# Shaping a minibinder against a putative pre-16S rRNA nuclease

The surface our binder covers is a patchwork of strand, loop and helix, with exposed leucines beside positively charged arginines. It belongs to a putative pre-16S rRNA nuclease from Pseudomonadota.

Target sequence: MPEASEPKNPSIVVALDFGLRRIGIASGDTLTRTANPRVTLANGLQGPDWIAIERVISDLRPARLAVGEPYNADGSPSALTEAARRFAEELSRRSALPVDLVDERHSSQDAQERLRGMRASGQRGRRVRREDVDAVAAAVILERWFAESTQR

Starting binder, 70 residues: QELELNDEDRDIIEMIEELEKNVNNYPKDRILEYIDFLMELVKESKNKEFRKKFAKKLKKLYKRVKKRDQ

The predicted pose of the binder on its target:
């Protein structure tokens, strides 16, 4: 018999990896709980490209958003930590969607190792581009979001 | 000596370079605010030589922009 709990409108979640130069974007749904890299958007001196961000949200039609909360390597708050929080507040205001902050310090060992390998390859000019790494980093944030929601 | 820069340091350098190229294309107050933000990020780097070099560069840029009429 088919799964009776499958929703007619599955809850799509979009995760954003906020960074200085780029915002990586991934999506998934609460049914499959898989996270798929989607796109990376560039930031300029004027800040995030809100037109592009809103277009991605309109295309994916998520029920909620997750924004990564970056920290320094020693775990301390960064100027980017505060900037990501302000970005999440503005994102919530513009999208009218709930936005959860996801602490990037708590990624799984496997996810961290994957990102480390991809970043090393991108620095050497291999097939992996920095934009691809950013979208995968957003998928890692979404994986963390799924893990935390199960425990709640 | 060529620095062993992480991705964050490289992104900061790219933003500083973009800012230098576009310094006259934006309002004075906007640029000064952005320099202050970049300075905070530079100070957080674990790379001492990066901090010295780019803090000095940002201070020099700040003074130049501050003297601008608009």
């Amino acid at each position: 018999m088919p799964e009776a709990s499958e929703p007619k409108n599955p809850s799509i979640v979009v995760a954003l990896d906020f960074g200085l130069r780029r915002i990586g974007i991934a999506s998934g749904d609460t049914l499959t709980r898989t996270a798929n890299p989607r796109v990376t958007l560039a930031n300029g001196l004027q800040g995030p490209d809100w037109i592009a961000i809103e277009r991605v949200i309109s295309d994916l039609r998520p029920a909620r958003l997750a924004v990564g909360e970056p920290y320094n390597a020693d775990g301390s708050p960064s100027a980017l930590t505060e900037a990501a929080r302000r970005f999440a507040e503005e994102l919530s205001r513009r999208s009218a969607l709930p936005v959860d902050l996801v602490d990037e310090r708590h990624s799984s060992q496997d996810a961290q190792e994957r990102l480390r390998g991809m970043r090393a390859s991108g620095q050497r000019g291999r097939r992996v581009r920095r934009e691809d790494v950013d979208a995968v980093a957003a998928a890692v944030i979404l994986e963390r979001w799924f893990a935390e929601s199960t425990q709640r | 000596q060529e620095l062993e820069l992480n991705d964050e340091d490289r992104d900061i350098i790219e933003m500083i370079e973009e800012l230098e190229k576009n310094v006259n294309n934006y309002p004075k107050d906007r640029i000064l605010e952005y320099i202050d933000f970049l300075m905070e990020l530079v100070k957080e780097s674990k790379n001492k030589e990066f901090r010295k070099k780019f803090a000095k560069k940002l201070k020099k840029l700040y003074k130049r922009v501050k003297k601008r009429d608009q």

The binder's first helix lies along the target's L20, R21, R22 and R130, while its second reaches the target's L45, L20 and the stretch around A79. Every structure and outcome here is computed, and none has been checked by experiment. Each round mutates the running best binder, and only improvements are carried forward.

## Round 1: I to A at position 12, L to K at position 41

Is there any binding penalty from this pair?

Result: Yes, a large predicted penalty. Both original side chains rest against the target's L20, and binder L41 also meets the target's A79 and L80. The variant cannot be placed reliably. Shrinking one hydrophobic group and charging another probably spoils this patch, though we cannot separate their effects.

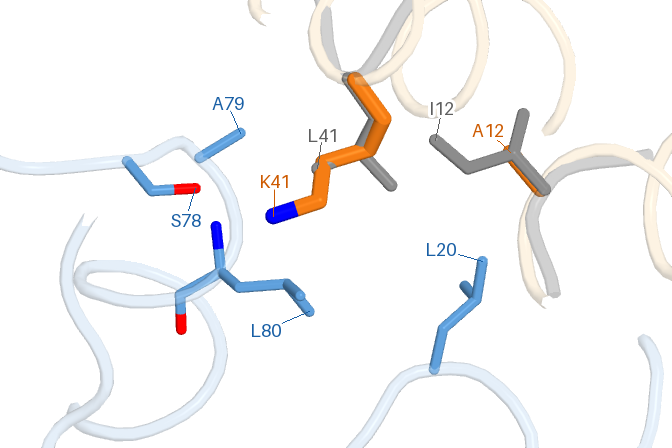
Mutations at positions 12 and 41 are laid onto the earlier pose near target L20, A79 and L80, with old side chains gray, new ones orange and target residues blue. Only one of the repeated predictions is pictured each time, with dashes for its possible hydrogen bonds; the text follows the consensus of the predictions, so the two can differ.

## Round 2: E to F at position 8

How would you characterise this mutation's impact on the bound state?

Result: The modelled bound state is destabilised. Binder E8 has no steady partner, whereas F8 reaches the target's L20. However, binder F37 and L41 both lose the target's A79, so the new contact may come at the second helix's expense.

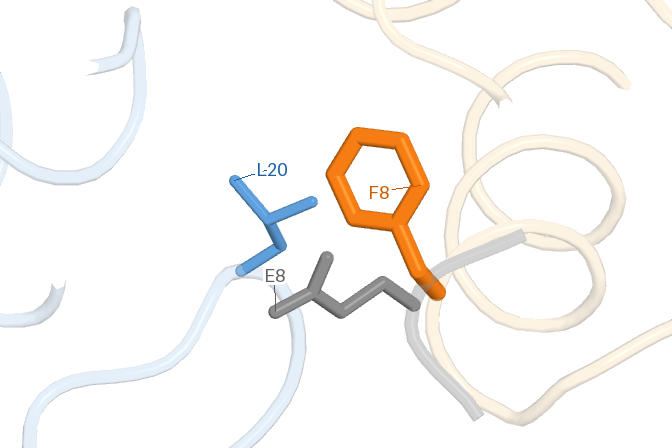
E to F at position 8, beside target L20.

## Round 3: E to A at position 33

With alanine here, would you call the binder stronger or weaker?

Result: Weaker, by prediction. Neither residue touches the target consistently from this spot in the second helix, so the contacts do not explain the loss.

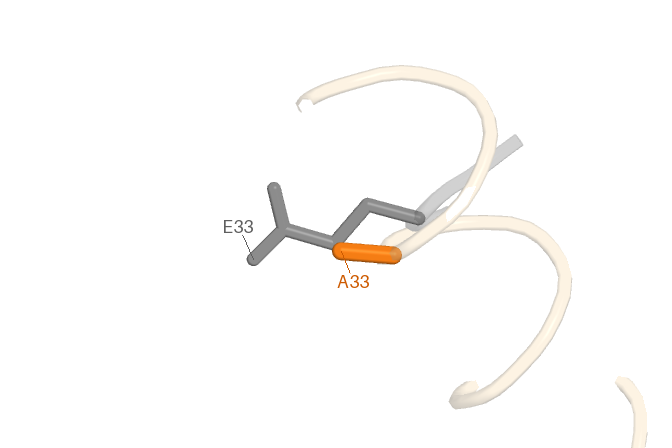
E to A at position 33, with no target residue close enough to draw.

## Round 4: E to K at position 14

Does this charge reversal cost any binding?

Result: Yes, the predicted cost is large. Binder E14 forms salt bridges with the target's R21 and R130. With lysine, no dependable binding arrangement emerges, plausibly because a positive charge now faces two others.

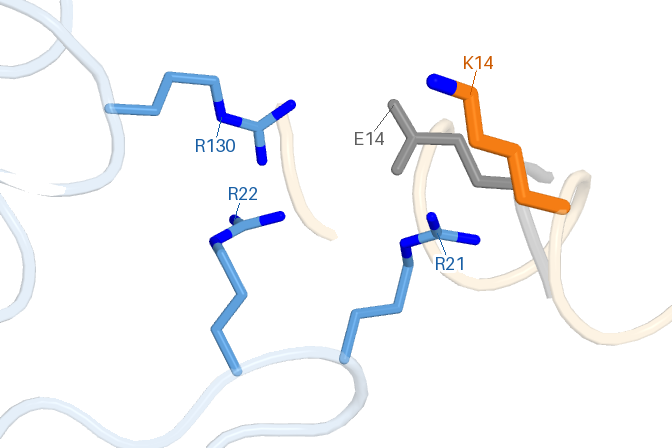
E to K at position 14, near target R21, R22 and R130.

## Round 5: L to V at position 5, F to H at position 37

What do these mutations do to the bound state?

Result: It is greatly destabilised in the model. Binder L5, in a loop, only grazes the target's Q123, while binder F37 lies against the target's L20, A79 and A83. The variant's placement is uncertain. Polar histidine may suit that hydrophobic patch poorly, but neither mutation is tested alone.

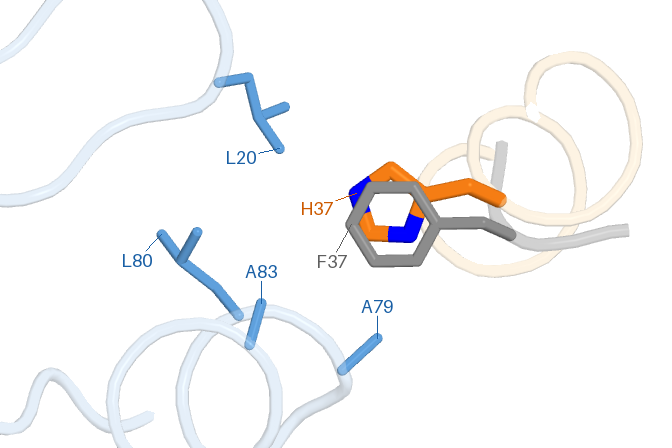
F to H at position 37, among target L20, A79, L80 and A83.

## Round 6: R to E at position 10

Would this reversal give a stronger or weaker binder?

Result: Much stronger, by prediction. Binder R10 merely brushes the target's Q123, whereas E10 forms a salt bridge with the target's R130. Binder M15 also gains contact with the target's G44. An acid likely complements this arginine-rich edge better than another arginine does. This becomes the running best.

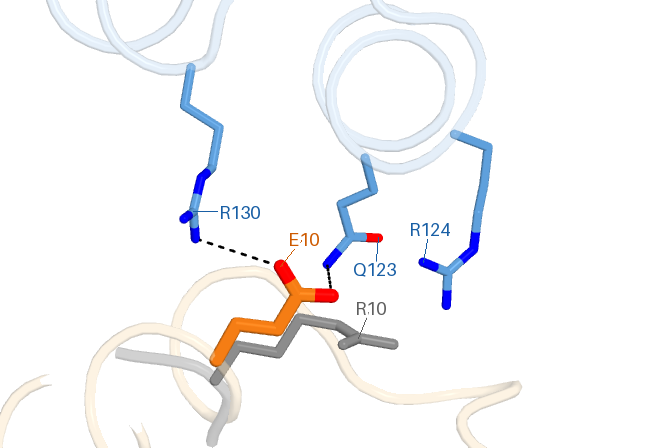
R to E at position 10, near target Q123, R124 and R130.

## Round 7: E to F at position 8, E to V at position 18

Any binding penalty from replacing both glutamates?

Result: Yes, a heavy one is predicted. Binder E8 scarcely reaches the target's L80, but binder E18 pairs with the target's R21 and leans on its L45. The model finds no convincing fit afterwards. Losing that salt bridge may matter, although phenylalanine at position 8 is already unfavorable in round 2.

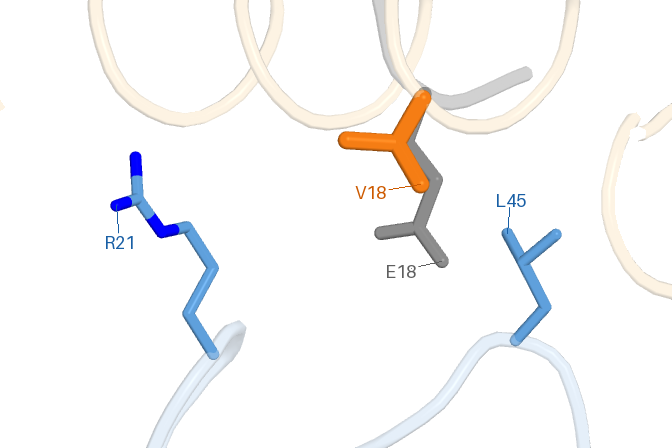
E to V at position 18, beside target R21 and L45.

## Round 8: L to E at position 19, R to D at position 30

How does the bound state respond to these two acids?

Result: The computed complex is strongly destabilised. Binder L19 sits against the target's L45, which binder R30 only skims, and the variant has no trustworthy placement. Negative charge may be unwelcome around this leucine, though either mutation could be responsible.

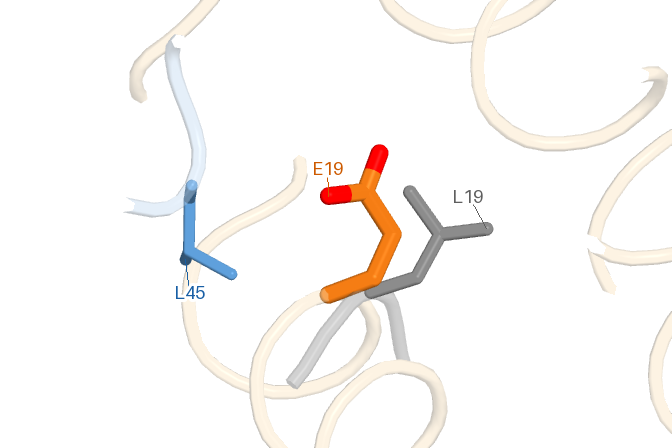
L to E at position 19, beside target L45.

## Round 9: D to E at position 9, L to V at position 19, K to R at position 57

Stronger or weaker, with these three conservative mutations?

Result: Stronger, the model predicts. Binder V19 keeps leucine's contact with the target's L45, while positions 9 and 57 have no steady partner before or after. Binder E14 now nestles against the target's R21, and binder Y34 against its G44. The helices may settle more snugly, but no single mutation can take the credit. All three join the running best.

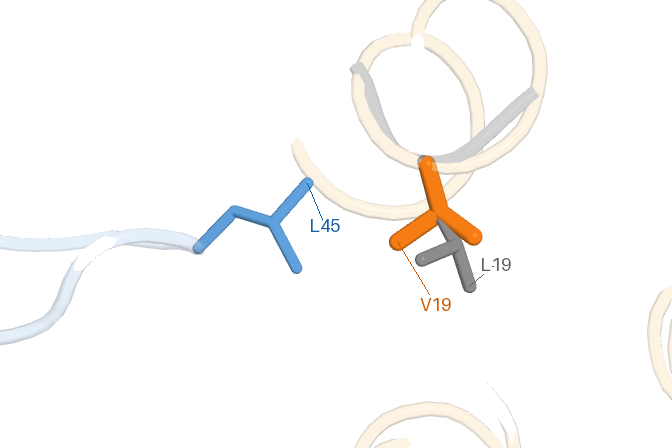
L to V at position 19, beside target L45.

## Round 10: F to Y at position 37

Is there a binding penalty for adding this hydroxyl?

Result: Yes, a large computed penalty. The ring keeps the target's A79 and A83 but loses its L20. In the first helix, binder I12 also loses that leucine, E14 its salt bridge to target R130, and M15 its contact with target G44. With these neighbours, accommodating the hydroxyl seems to disturb the wider interface.

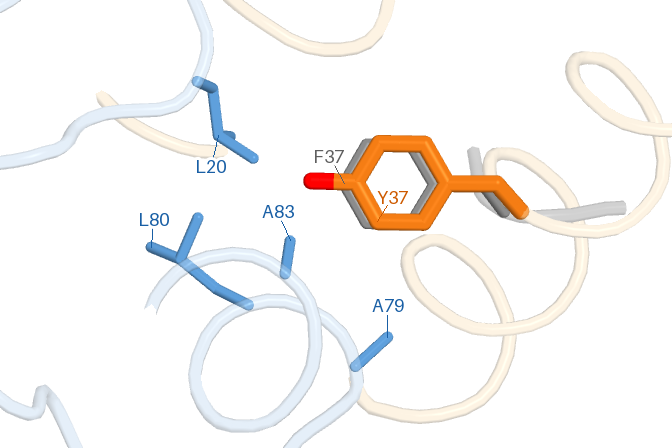
F to Y at position 37, among target L20, A79, L80 and A83.

## Round 11: A to G at position 55

How would you describe glycine's effect on the bound state?

Result: The modelled bound state is essentially unaltered. Position 55 lies in the third helix, where neither residue holds a target contact. The running best keeps alanine.

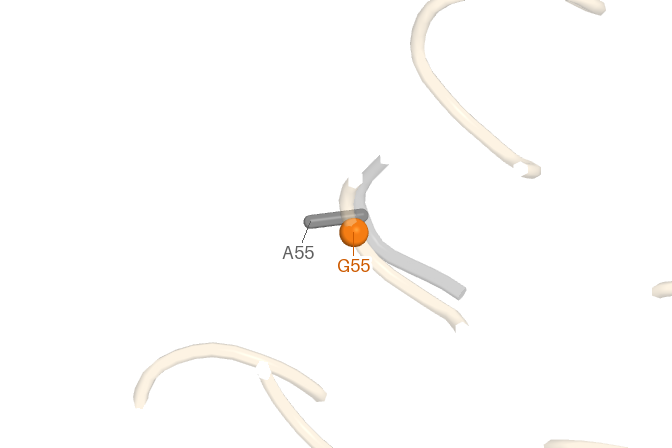
A to G at position 55, with no target residue within drawing range.

## Round 12: D to E at position 11, M to D at position 15, Y to L at position 34

Would this trio make a stronger or weaker binder?

Result: Far weaker, by prediction. Binder D11 bridges the target's R22 and R130, and binder M15 spans its L20, R21, G44 and L45, sharing the last two with binder Y34. The variant cannot be positioned with confidence, perhaps because charge pairing and hydrophobic cover are disturbed together.

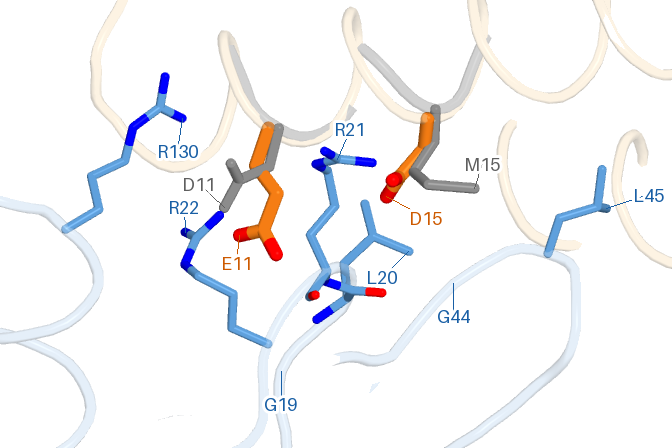
Mutations at positions 11 and 15, laid onto the earlier pose near target L20, R21, R22, L45 and R130.

## Round 13: E to V at position 40

Does valine here carry a binding penalty?

Result: Yes, a steep one in the model. Both side chains touch the target's A79, and binder Y34 loses the target's G44, which hardly accounts for so large a drop. Valine's branched side chain generally suits helices poorly, and that may contribute.

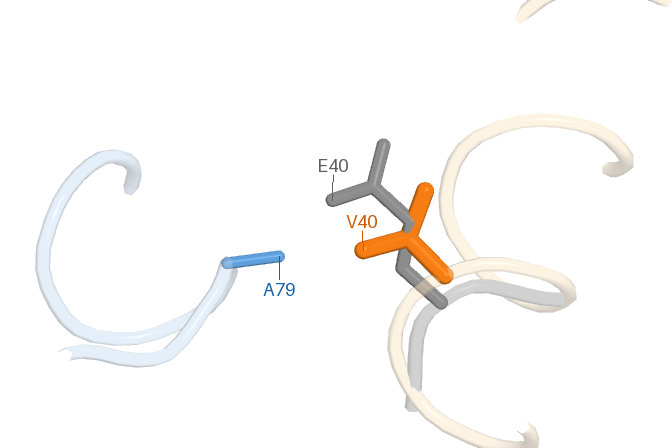
E to V at position 40, beside target A79.

## Round 14: M to D at position 15, Y to F at position 34, E to I at position 44

What becomes of the bound state with all three?

Result: It is predicted to be greatly destabilised. Binder D15 trades methionine's broad contacts for a salt bridge to the target's R21, and binder F34 meets the target's L20, R21 and L45. Binder I44 loses glutamate's hydrogen bonds to the target's S78 and A79 backbone.

The binder shifts, and although its E33 gains a salt bridge to target R86, its E10 and D11 lose theirs to target R130 and R22, respectively. The new contacts apparently cannot replace the old.

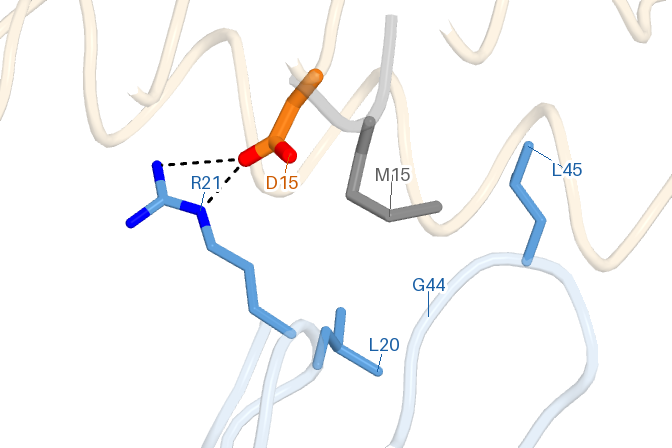
M to D at position 15, among target L20, R21, G44 and L45.

## Round 15: Y to F at position 26

Without this hydroxyl, is the binder stronger or weaker?

Result: Neither; predicted binding is comparable. The loop's ring still lies against the target's L45 and Q46, losing only a hydrogen bond to the latter, which therefore seems to add little. Tyrosine stays.

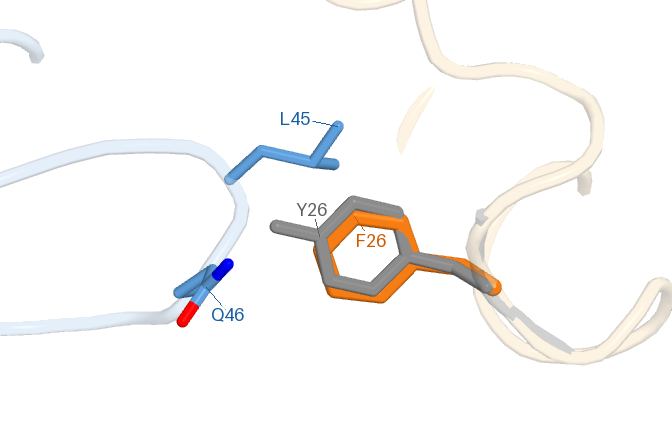
Y to F at position 26, beside target L45 and Q46.

## Round 16: N to K at position 25, Y to K at position 62

Any binding penalty from these lysines?

Result: None is predicted, and no bonus either. Position 25, in a loop, and position 62, in the third helix, make no lasting target contact in either version. Neither mutation is kept.

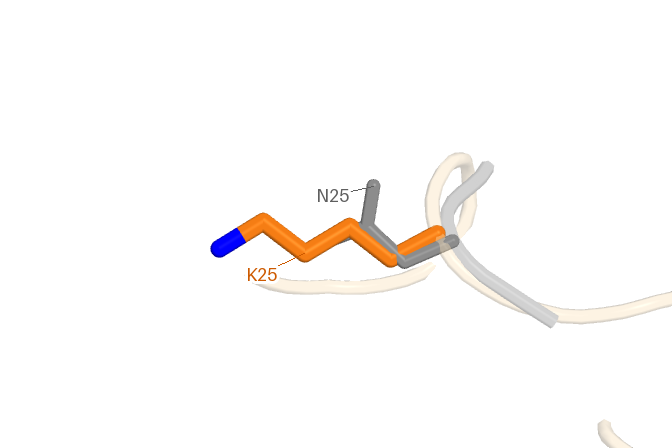
N to K at position 25, with no target residue near enough to show.

## Round 17: D to E at position 11, E to M at position 18

How would you characterise this pair's impact on the bound state?

Result: The modelled complex is sharply destabilised. Binder E11 keeps the salt bridge to target R22 but loses target R21 and R130. Binder M18 settles against target R21 and L45, which E18 only brushes in the running best. Elsewhere, binder I12 loses target L20, M15 loses target G44, and Y26 loses its hydrogen bond to target Q46. The longer acid may fit poorly between the arginines, though it is never tested alone.

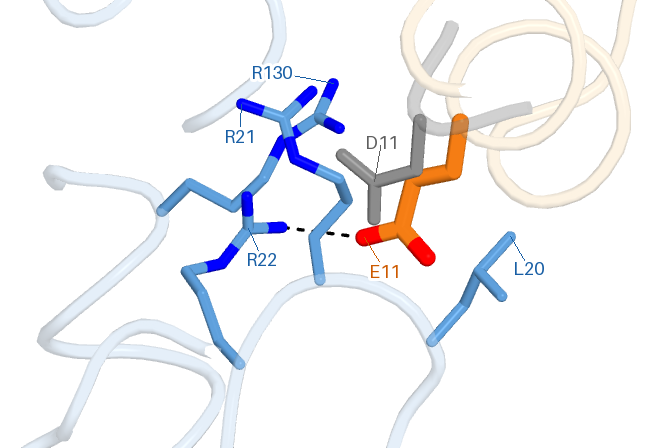
D to E at position 11, near target L20, R21, R22 and R130.

## Round 18: M to S at position 15, F to Y at position 37

Would you expect a stronger or weaker binder from these two?

Result: Stronger, by prediction. Binder S15 exchanges methionine's broad packing for a hydrogen bond to target R21, and binder Y37 retains target L20, A79 and A83. Binder E18 now rests on target L45 and hydrogen-bonds to its backbone, although binder I31 loses that leucine and binder L41 loses target L80.

Recall that tyrosine alone fares far worse on this same running best. Serine changes that outcome, perhaps by freeing room around the target's L20, but we do not know how it would fare by itself. Both mutations are kept.

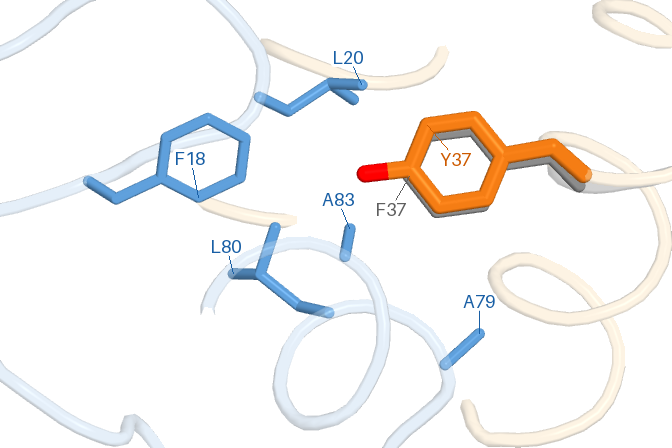
F to Y at position 37, among target F18, L20, A79, L80 and A83.

## What does this target want from a binder?

The overall best comes from round 18 and is predicted to bind far better than the start. It carries E9, E10, S15, V19, Y37 and R57.

Final binder: QELELNDEEEDIIESIEEVEKNVNNYPKDRILEYIDYLMELVKESKNKEFRKKFAKRLKKLYKRVKKRDQ

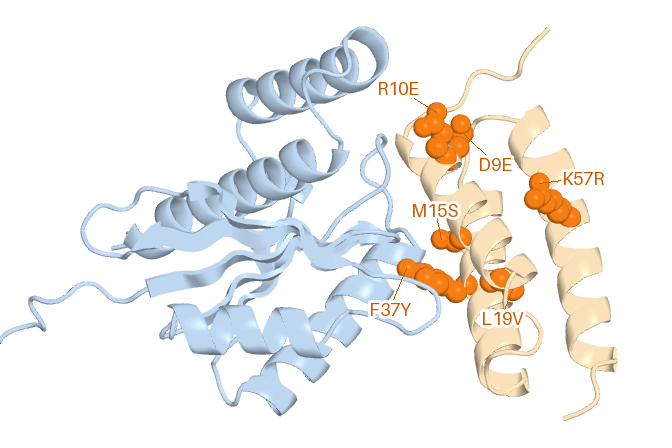
The final complex, with the target pale blue, the binder pale orange and side chains that differ from the start as orange spheres.

The predictions favor acids at binder positions 10, 11, 14 and 18, facing the target's R21, R22 and R130, with the shorter aspartate apparently preferred at 11. They favor hydrophobic side chains at 12, 38 and 41 over the target's L20, and an aromatic ring at 37 reaching its A79 and A83. That ring does well as tyrosine with serine at 15, but poorly as tyrosine with methionine there.

Around the target's L45, the favored designs keep rings at 26 and 34 and a nonpolar residue at 19. They also retain glutamate at 44 for hydrogen bonds to the target's S78 and A79 backbone.

The predictions argue against positive charge facing the arginines, phenylalanine at 8, alanine at 33 and valine at 40. Less directly, they warn against new charges on the hydrophobic patches, and against gaining one contact at the price of those already in place.